# Side-chain swaps in a nanobody against FAD:protein FMN transferase

Target, FAD:protein FMN transferase from Nocardiaceae: MVSVEKWKVWGSVVEVDVTEGAALPEAAALIAAVIDEAESVCDLHRGDAEIHAVNLSQGAPVKVSRRMSALLRSALWAARMTDGVVNPLATESPDEDLIPTVHPEPSFLDVQIDDDVVFAPWGASFDITDTAKADTVDRAAELVARQLECGAAVRIGDVIATAGHCPAGGWQIPVPGDGEVELVNGTAMATAVGPPVTEPPTATEWETVTVIADDALWAYAASVAALARGIGAIRWIEQHELRARLVDRSGRVYTTESW

Starting nanobody, numbered sequentially rather than by an antibody scheme: QVQLVETGGGLVQPGGSLRLSCTASGFTPGIYSDHWVRQAPGKGLEWLSSISEGSDTISYADSVKGRFTISRDNAKNTLYLQMNSLQPDDTAVYFCARVVLLPGGGIKKYWGQGTQVTVSS

Backbone model:
Amino acid sequence: MVSVEKWKVWGSVVEVDVTEGAALPEAAALIAAVIDEAESVCDLHRGDAEIHAVNLSQGAPVKVSRRMSALLRSALWAARMTDGVVNPLATESPDEDLIPTVHPEPSFLDVQIDDDVVFAPWGASFDITDTAKADTVDRAAELVARQLECGAAVRIGDVIATAGHCPAGGWQIPVPGDGEVELVNGTAMATAVGPPVTEPPTATEWETVTVIADDALWAYAASVAALARGIGAIRWIEQHELRARLVDRSGRVYTTESW
Amino acid sequence: QVQLVETGGGLVQPGGSLRLSCTASGFTPGIYSDHWVRQAPGKGLEWLSSISEGSDTISYADSVKGRFTISRDNAKNTLYLQMNSLQPDDTAVYFCARVVLLPGGGIKKYWGQGTQVTVSS
């Protein structure tokens, strides 16, 4: 038996599915607390979010919380794994005219974290929202499964993680292109969605890329990186031995051999 | 059009106090947070303190916690930094900054021109 709850928070639809219906209220409360912790750290529209201290400290070290350093490390890991396609640094700064008399353009490779002390180069401004959501869904699923001793599937937006035991027949999850996939315990899935088709197609072949991986952070990062690679997406996915389902602009479905 | 102007800097002896002001003008209504940042000679930008729009959430860097107090008077559109127990290593140009949430979910940062604080005997 699977019990389900949905709500909106952090600009996303959040869903939890649990194998024990009696655990659902406590699971939802645990997930809400984990999300609130992440928002207090990296939600750019919260004035008290820790990320403002990081983004307003340039060329000087800043001590951050353990959770902030973990989320930054996850974002930097995703950047390295995707050759910068997933990038924690915002692409432009509208404030370059006044205080940071700056250049050269900062790189995520110049960010250093030693314990919980972050050093970012001049001009760096972090937006780690998407990797933080993926990291958080992994954390939430593991927490629910461990503390409530049940199976859990947790979704934030287009990213889902599973933990604990699964229901009979596995977690049955809809995927783009009128498909469905079974997730087993400990796997995660993410879907990257291409930009709307408003101009003739340029480099992108794909309407969506869905990736299954051992954790949601990697599934998310790989889905985005593959989407950006257009015609090279399938080769890149296979080099990383990932399970993927790709839907092109005409609705045709492709899967990797391991799907 | 939009403008942040700091005042209140100056020369003060170690152990002294100063109160900085930052007057905001030209901003449209919206969601924002206000911040104090400083730049010591030859150093990068050091974030010091933040205050949310409703003044309900305040945070400080460890280096100034207990000595500095951020506040805002919404009627005057003015942000304040009360600085006590000042030491020579507090010498810096002090900037106010406003981080504004844009309707599309992005942010924009606005900076003042800075005011010099010098702590010297």

Every structure and outcome here is a computed prediction, not a measurement.

## p.Val99Ala and p.Ile107Leu

If we introduce p.Val99Ala and p.Ile107Leu, we see much looser predicted binding. In the starting CDR3, Val99 grazes target His52 and Ile107 rests against target Leu44. The mutant has no reliable pose, so neither swap can be singled out. The starting design remains the incumbent.

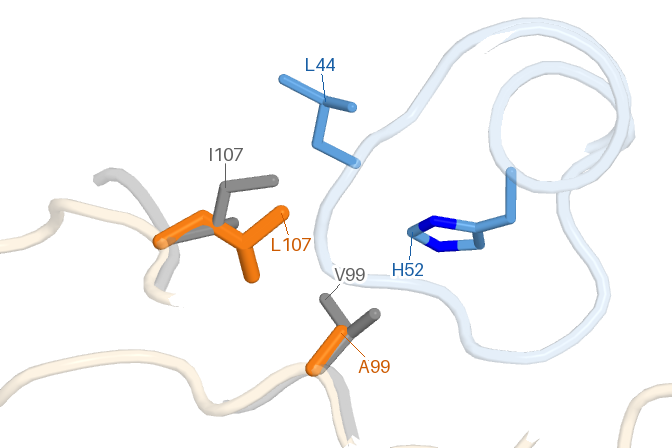
Swaps p.Val99Ala and p.Ile107Leu on the earlier pose near target Leu44 and His52, with old side chains gray, new ones orange and target residues blue. In every panel, a dashed line is a polar contact in that particular model; the text follows the consensus of the predictions, so the two can differ.

## p.Leu101Phe and p.Lys109Ala

With p.Leu101Phe and p.Lys109Ala, the computed verdict is severe impairment. The incumbent's CDR3 sets Leu101 against target His45, while Lys109 skims target Asn55, Leu56, Gln58 and Ser125. Added bulk or lost charge could be responsible, but the mutant's placement is uncertain.

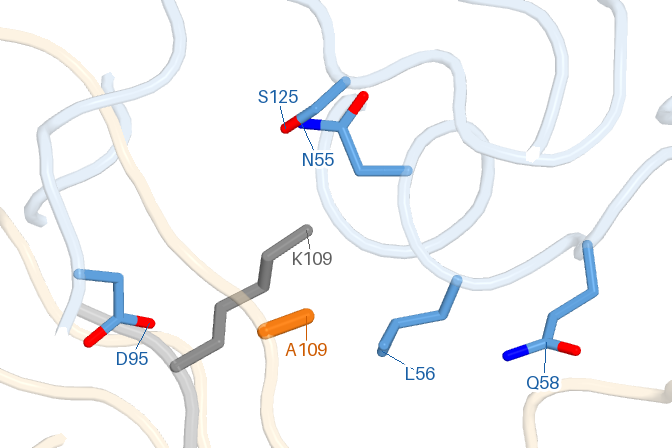
Swap p.Lys109Ala near target Asn55, Leu56, Gln58 and Ser125.

## p.Ser33Asn and p.Val99His

Status of p.Ser33Asn with p.Val99His: predicted affinity greatly diminished. Ser33 in CDR1 lies against target Gly47, and binder Val99 brushes target His52. Larger polar groups may crowd this patch, though no dependable pose confirms it.

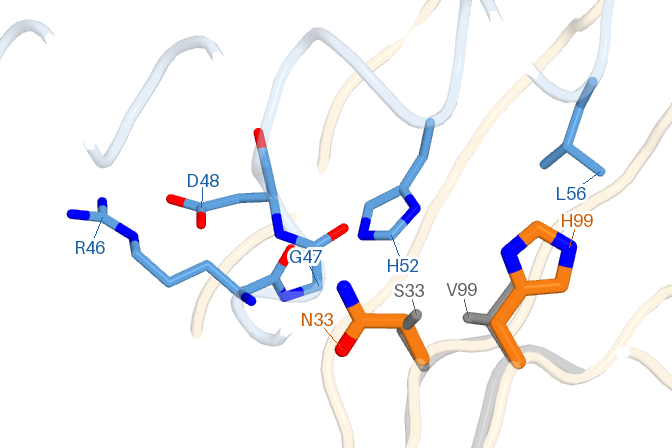
Swaps p.Ser33Asn and p.Val99His on the earlier pose, near target Gly47 and His52.

## p.Pro29Ser and p.Lys108Arg

The modelled affinity conferred by p.Pro29Ser and p.Lys108Arg exceeds the incumbent's. Position 29 in CDR1 makes no lasting contact before or after. In CDR3, Lys108 has no stable partner, whereas Arg108 forms a salt bridge with target Asp95. That pairing may outweigh a lost contact between framework Phe95 and target Ile99, although serine could also help. Both swaps carry forward.

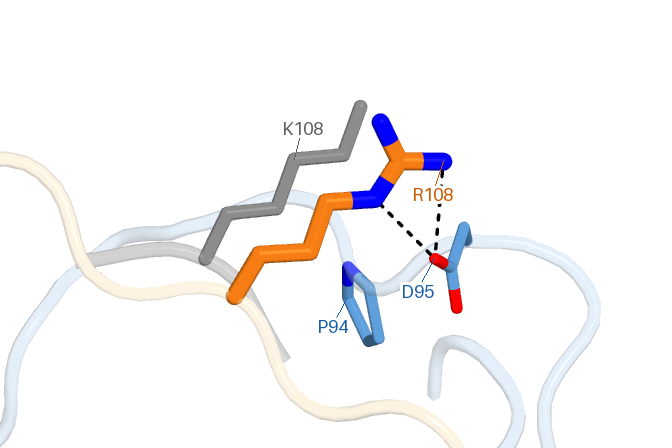
Swap p.Lys108Arg near target Pro94 and Asp95.

## p.Leu101Phe and p.Gly105Arg

Following p.Leu101Phe and p.Gly105Arg, the target is expected to be bound far worse than by the incumbent. In CDR3, Phe101 keeps leucine's contact with target His45, and Arg105 only grazes target Thr91, where glycine has no regular partner. These contacts do not explain the drop.

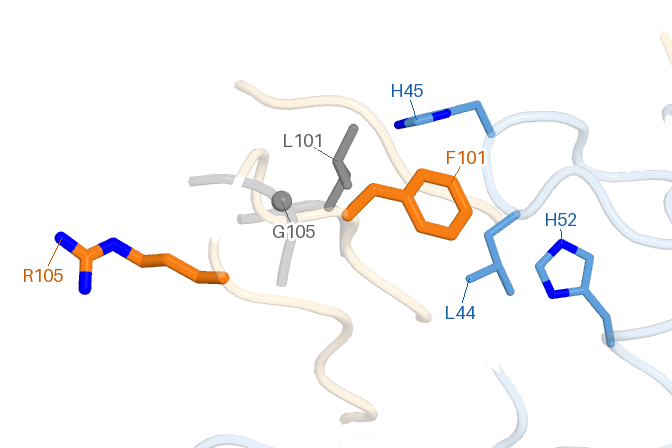
Swaps p.Leu101Phe and p.Gly105Arg near target Leu44 and His45, with the old binder overlaid on the new pose.

## p.Val99Gln and p.Leu101His

The mutant assessed here carries p.Val99Gln and p.Leu101His, and its predicted binding is much weaker. The incumbent's Val99 now meets target Leu56, and its Leu101 meets target His45. Making both polar plausibly costs hydrophobic packing, but the mutant cannot be placed reliably.

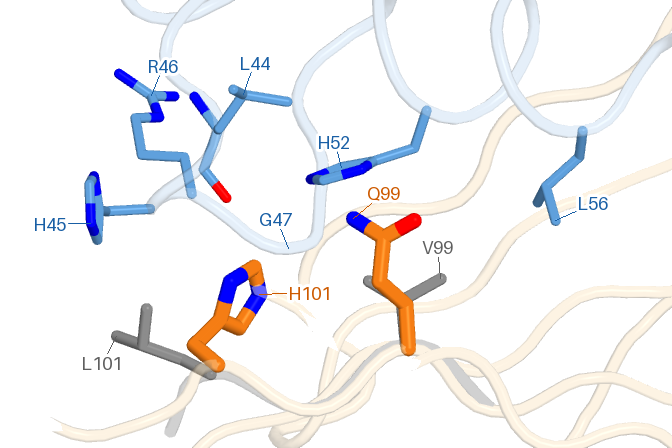
Swaps p.Val99Gln and p.Leu101His on the earlier pose, near target His45 and Leu56.

## p.His35Leu

If we introduce p.His35Leu, modelled binding becomes far looser. His35 in CDR1 nestles against target His52 and Leu56, and this swap alone leaves no convincing pose. That suggests the flat, polar ring offers a fit that branched leucine cannot reproduce.

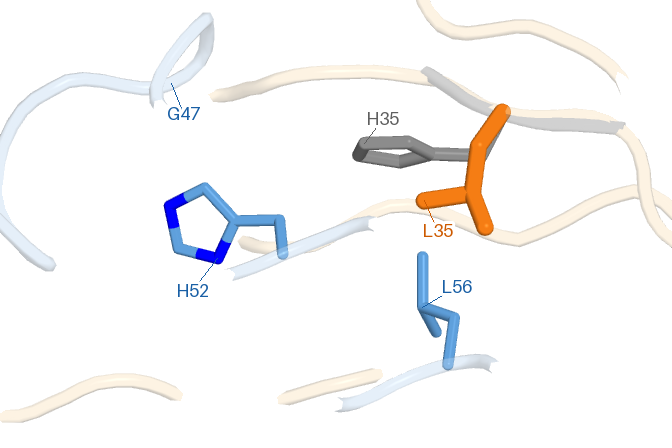
Swap p.His35Leu on the earlier pose, near target His52 and Leu56.

## p.Leu101Asn

If p.Leu101Asn is introduced, the predicted verdict is impairment. Asparagine preserves the binder's contact with target His45 and adds a hydrogen bond to it. A buried amide must shed its water, and the new bond may not repay that cost or replace leucine's nonpolar surface.

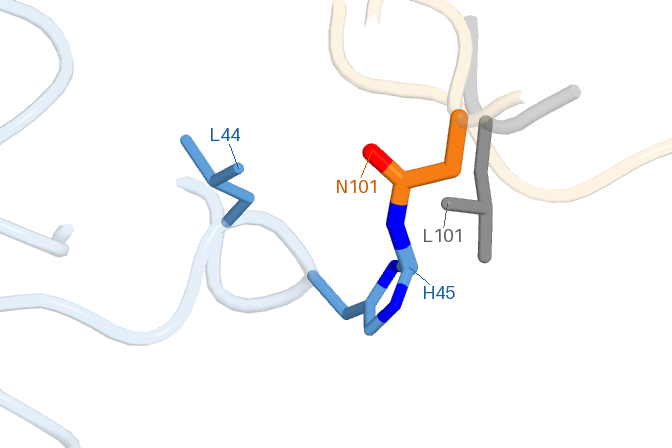
Swap p.Leu101Asn near target Leu44 and His45, with the old binder overlaid on the new pose.

## p.Gly105Leu and p.Arg108Tyr

Status of p.Gly105Leu with p.Arg108Tyr: computed affinity sharply diminished. Tyrosine cannot maintain Arg108's salt bridge to target Asp95. Binder Gly105 has no persistent contact, but may permit a CDR3 bend that leucine resists. Without a trustworthy pose, both explanations stay tentative.

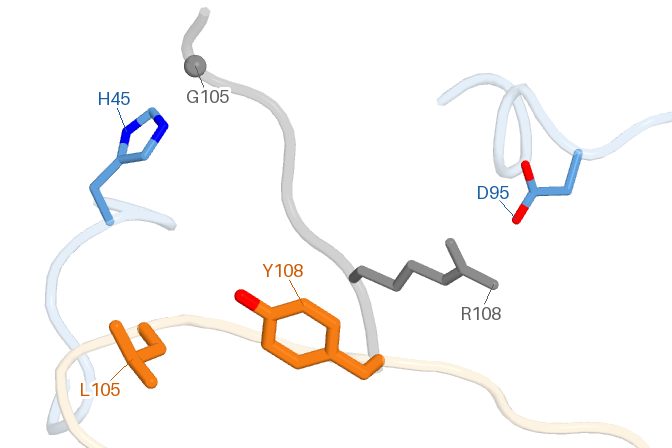
Swaps p.Gly105Leu and p.Arg108Tyr with target His45 and Asp95.

## p.Thr57Lys

The predicted affinity conferred by p.Thr57Lys exceeds the incumbent's. Thr57 in CDR2 touches target Asp48 and hydrogen-bonds to it. Lysine keeps the contact, loses the bond and approaches the like charge of target Arg46. The contacts alone do not explain the gain, though attraction to acidic Asp48 may contribute. The swap is kept.

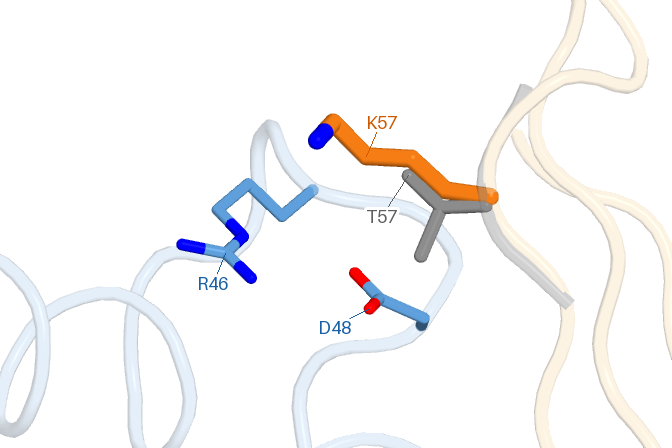
Swap p.Thr57Lys near target Arg46 and Asp48, with the old binder overlaid on the new pose.

## p.Lys57Arg and p.Arg108Gln

Following p.Lys57Arg and p.Arg108Gln, the target is predicted to be bound better. Binder Arg57 stays against target Asp48 and also leans on target Arg46, despite their shared charge.

In the incumbent, Arg108 no longer bridges to target Asp95 and merely brushes target Ser93. Gln108 settles against that serine and hydrogen-bonds to its backbone, a role that suits an amide. Either swap could drive the gain, and both carry forward.

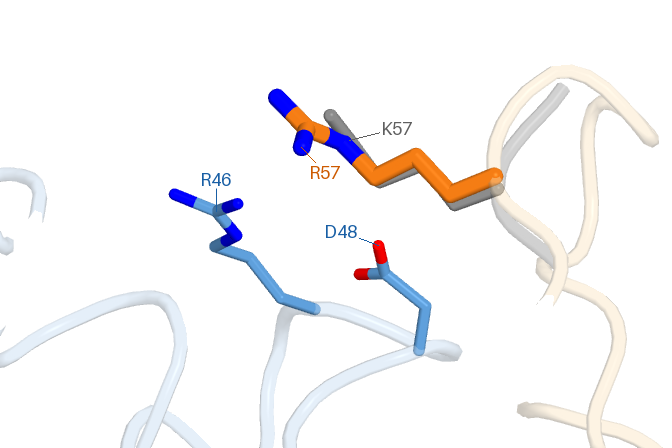
Swap p.Lys57Arg near target Arg46 and Asp48.

## p.Leu101Trp and p.Gln108Leu

Here the mutant carries p.Leu101Trp and p.Gln108Leu, and its computed binding is much weaker. Trp101 retains the incumbent's contacts with target Leu44 and His45, reaches His52 and hydrogen-bonds to the Leu44 backbone. Binder Leu108 still touches target Ser93 but loses the hydrogen bond. That loss, or strain from the bulky indole, may outweigh the added contacts.

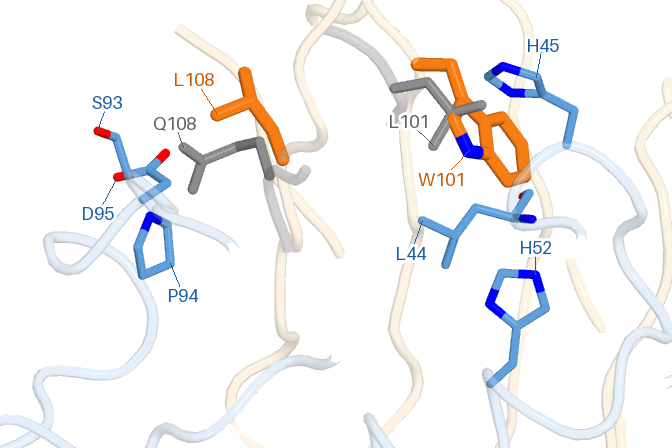
Swaps p.Leu101Trp and p.Gln108Leu near target Leu44, His45, His52 and Ser93.

## p.Leu101Phe and p.Gly106Tyr

If we introduce p.Leu101Phe and p.Gly106Tyr, we see far looser predicted binding. Like leucine, Phe101 meets target Leu44 and His45, while Tyr106 presses on target Thr91, which glycine only skims. The contacts leave the decline unexplained, though aromatic bulk or a stiffer CDR3 could matter.

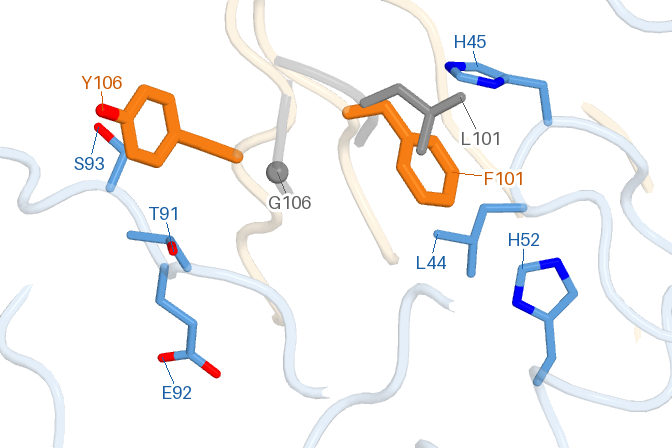
Swaps p.Leu101Phe and p.Gly106Tyr near target Leu44, His45 and Thr91.

## p.Ser52Tyr and p.Lys109Arg

With p.Ser52Tyr and p.Lys109Arg, the modelled verdict is severe impairment. The incumbent's Lys109 now lies along target Leu56, forms a salt bridge with Glu92, and hydrogen-bonds to Ser125 and the Asn55 backbone. Ser52 in CDR2 grazes target Gly47. Arginine may not fit lysine's network, or tyrosine may crowd its site, but no reliable pose settles this.

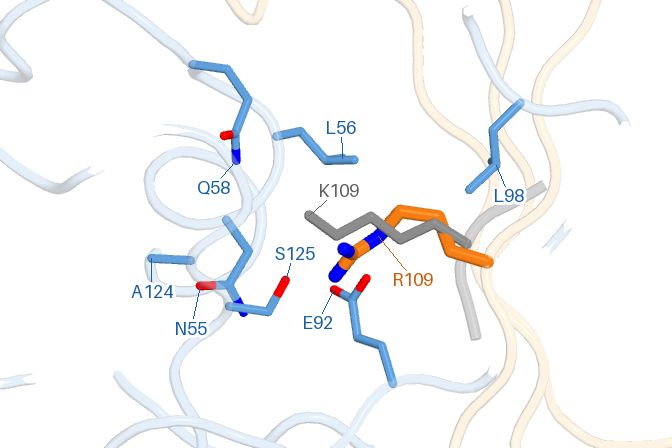
Swap p.Lys109Arg on the earlier pose, near target Asn55, Glu92 and Ser125.

## p.Leu101Phe and p.Lys109Tyr

Status of p.Leu101Phe with p.Lys109Tyr: predicted affinity greatly diminished. Phe101 adds target Gly47 to leucine's contacts. Tyr109 stays against target Leu56 and hydrogen-bonds to His52 and Asn55, but gives up Glu92 and Ser125. Elsewhere, binder Arg57 gains a salt bridge with target Asp48, while binder Ile31 and Val99 lose target His45 and Leu56, respectively. The losses apparently dominate, and the incumbent stays.

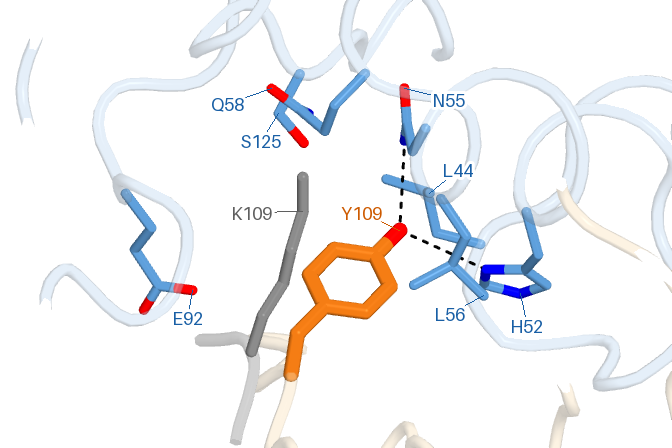
Swap p.Lys109Tyr near target His52, Asn55, Leu56 and Glu92.

## The best design

The top-ranked design carries p.Pro29Ser, p.Thr57Arg and p.Lys108Gln, and its predicted binding is far better than the start's, with a confidently modelled interface.

Sequence: QVQLVETGGGLVQPGGSLRLSCTASGFTSGIYSDHWVRQAPGKGLEWLSSISEGSDRISYADSVKGRFTISRDNAKNTLYLQMNSLQPDDTAVYFCARVVLLPGGGIQKYWGQGTQVTVSS

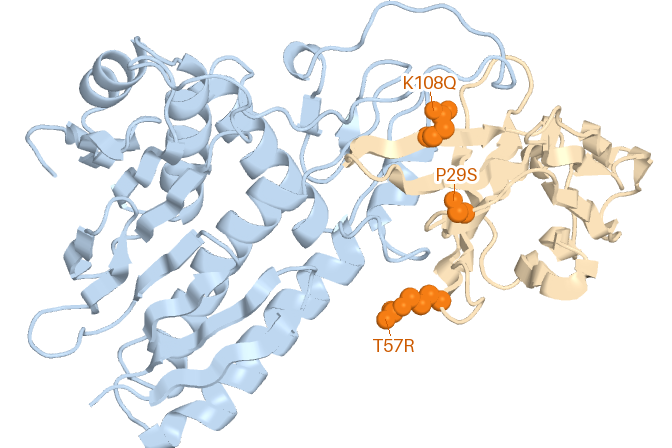
The whole complex, with the target pale blue, the binder pale orange and side chains that differ from the start as orange spheres.

## What this target wants

The predictions favor a binder that surrounds target Leu56 with His35, Trp47, Val99, Lys109 and Trp111, and covers target Leu44 with aliphatic Leu101 and Ile107. Backbone hydrogen bonds link binder Leu45 to target Gln58 and binder Ile107 to target Thr91.

They also favor a long, basic side chain at binder position 57 beside target Asp48, glutamine at 108 for the target's Ser93 backbone, and lysine at 109 for the polar site around target Glu92.

They disfavor leucine at binder position 35 and asparagine at 101. Aromatics at 101, replacements for Val99 or Lys109, and bulk at Gly105 or Gly106 also fare poorly, although that evidence comes only from paired swaps.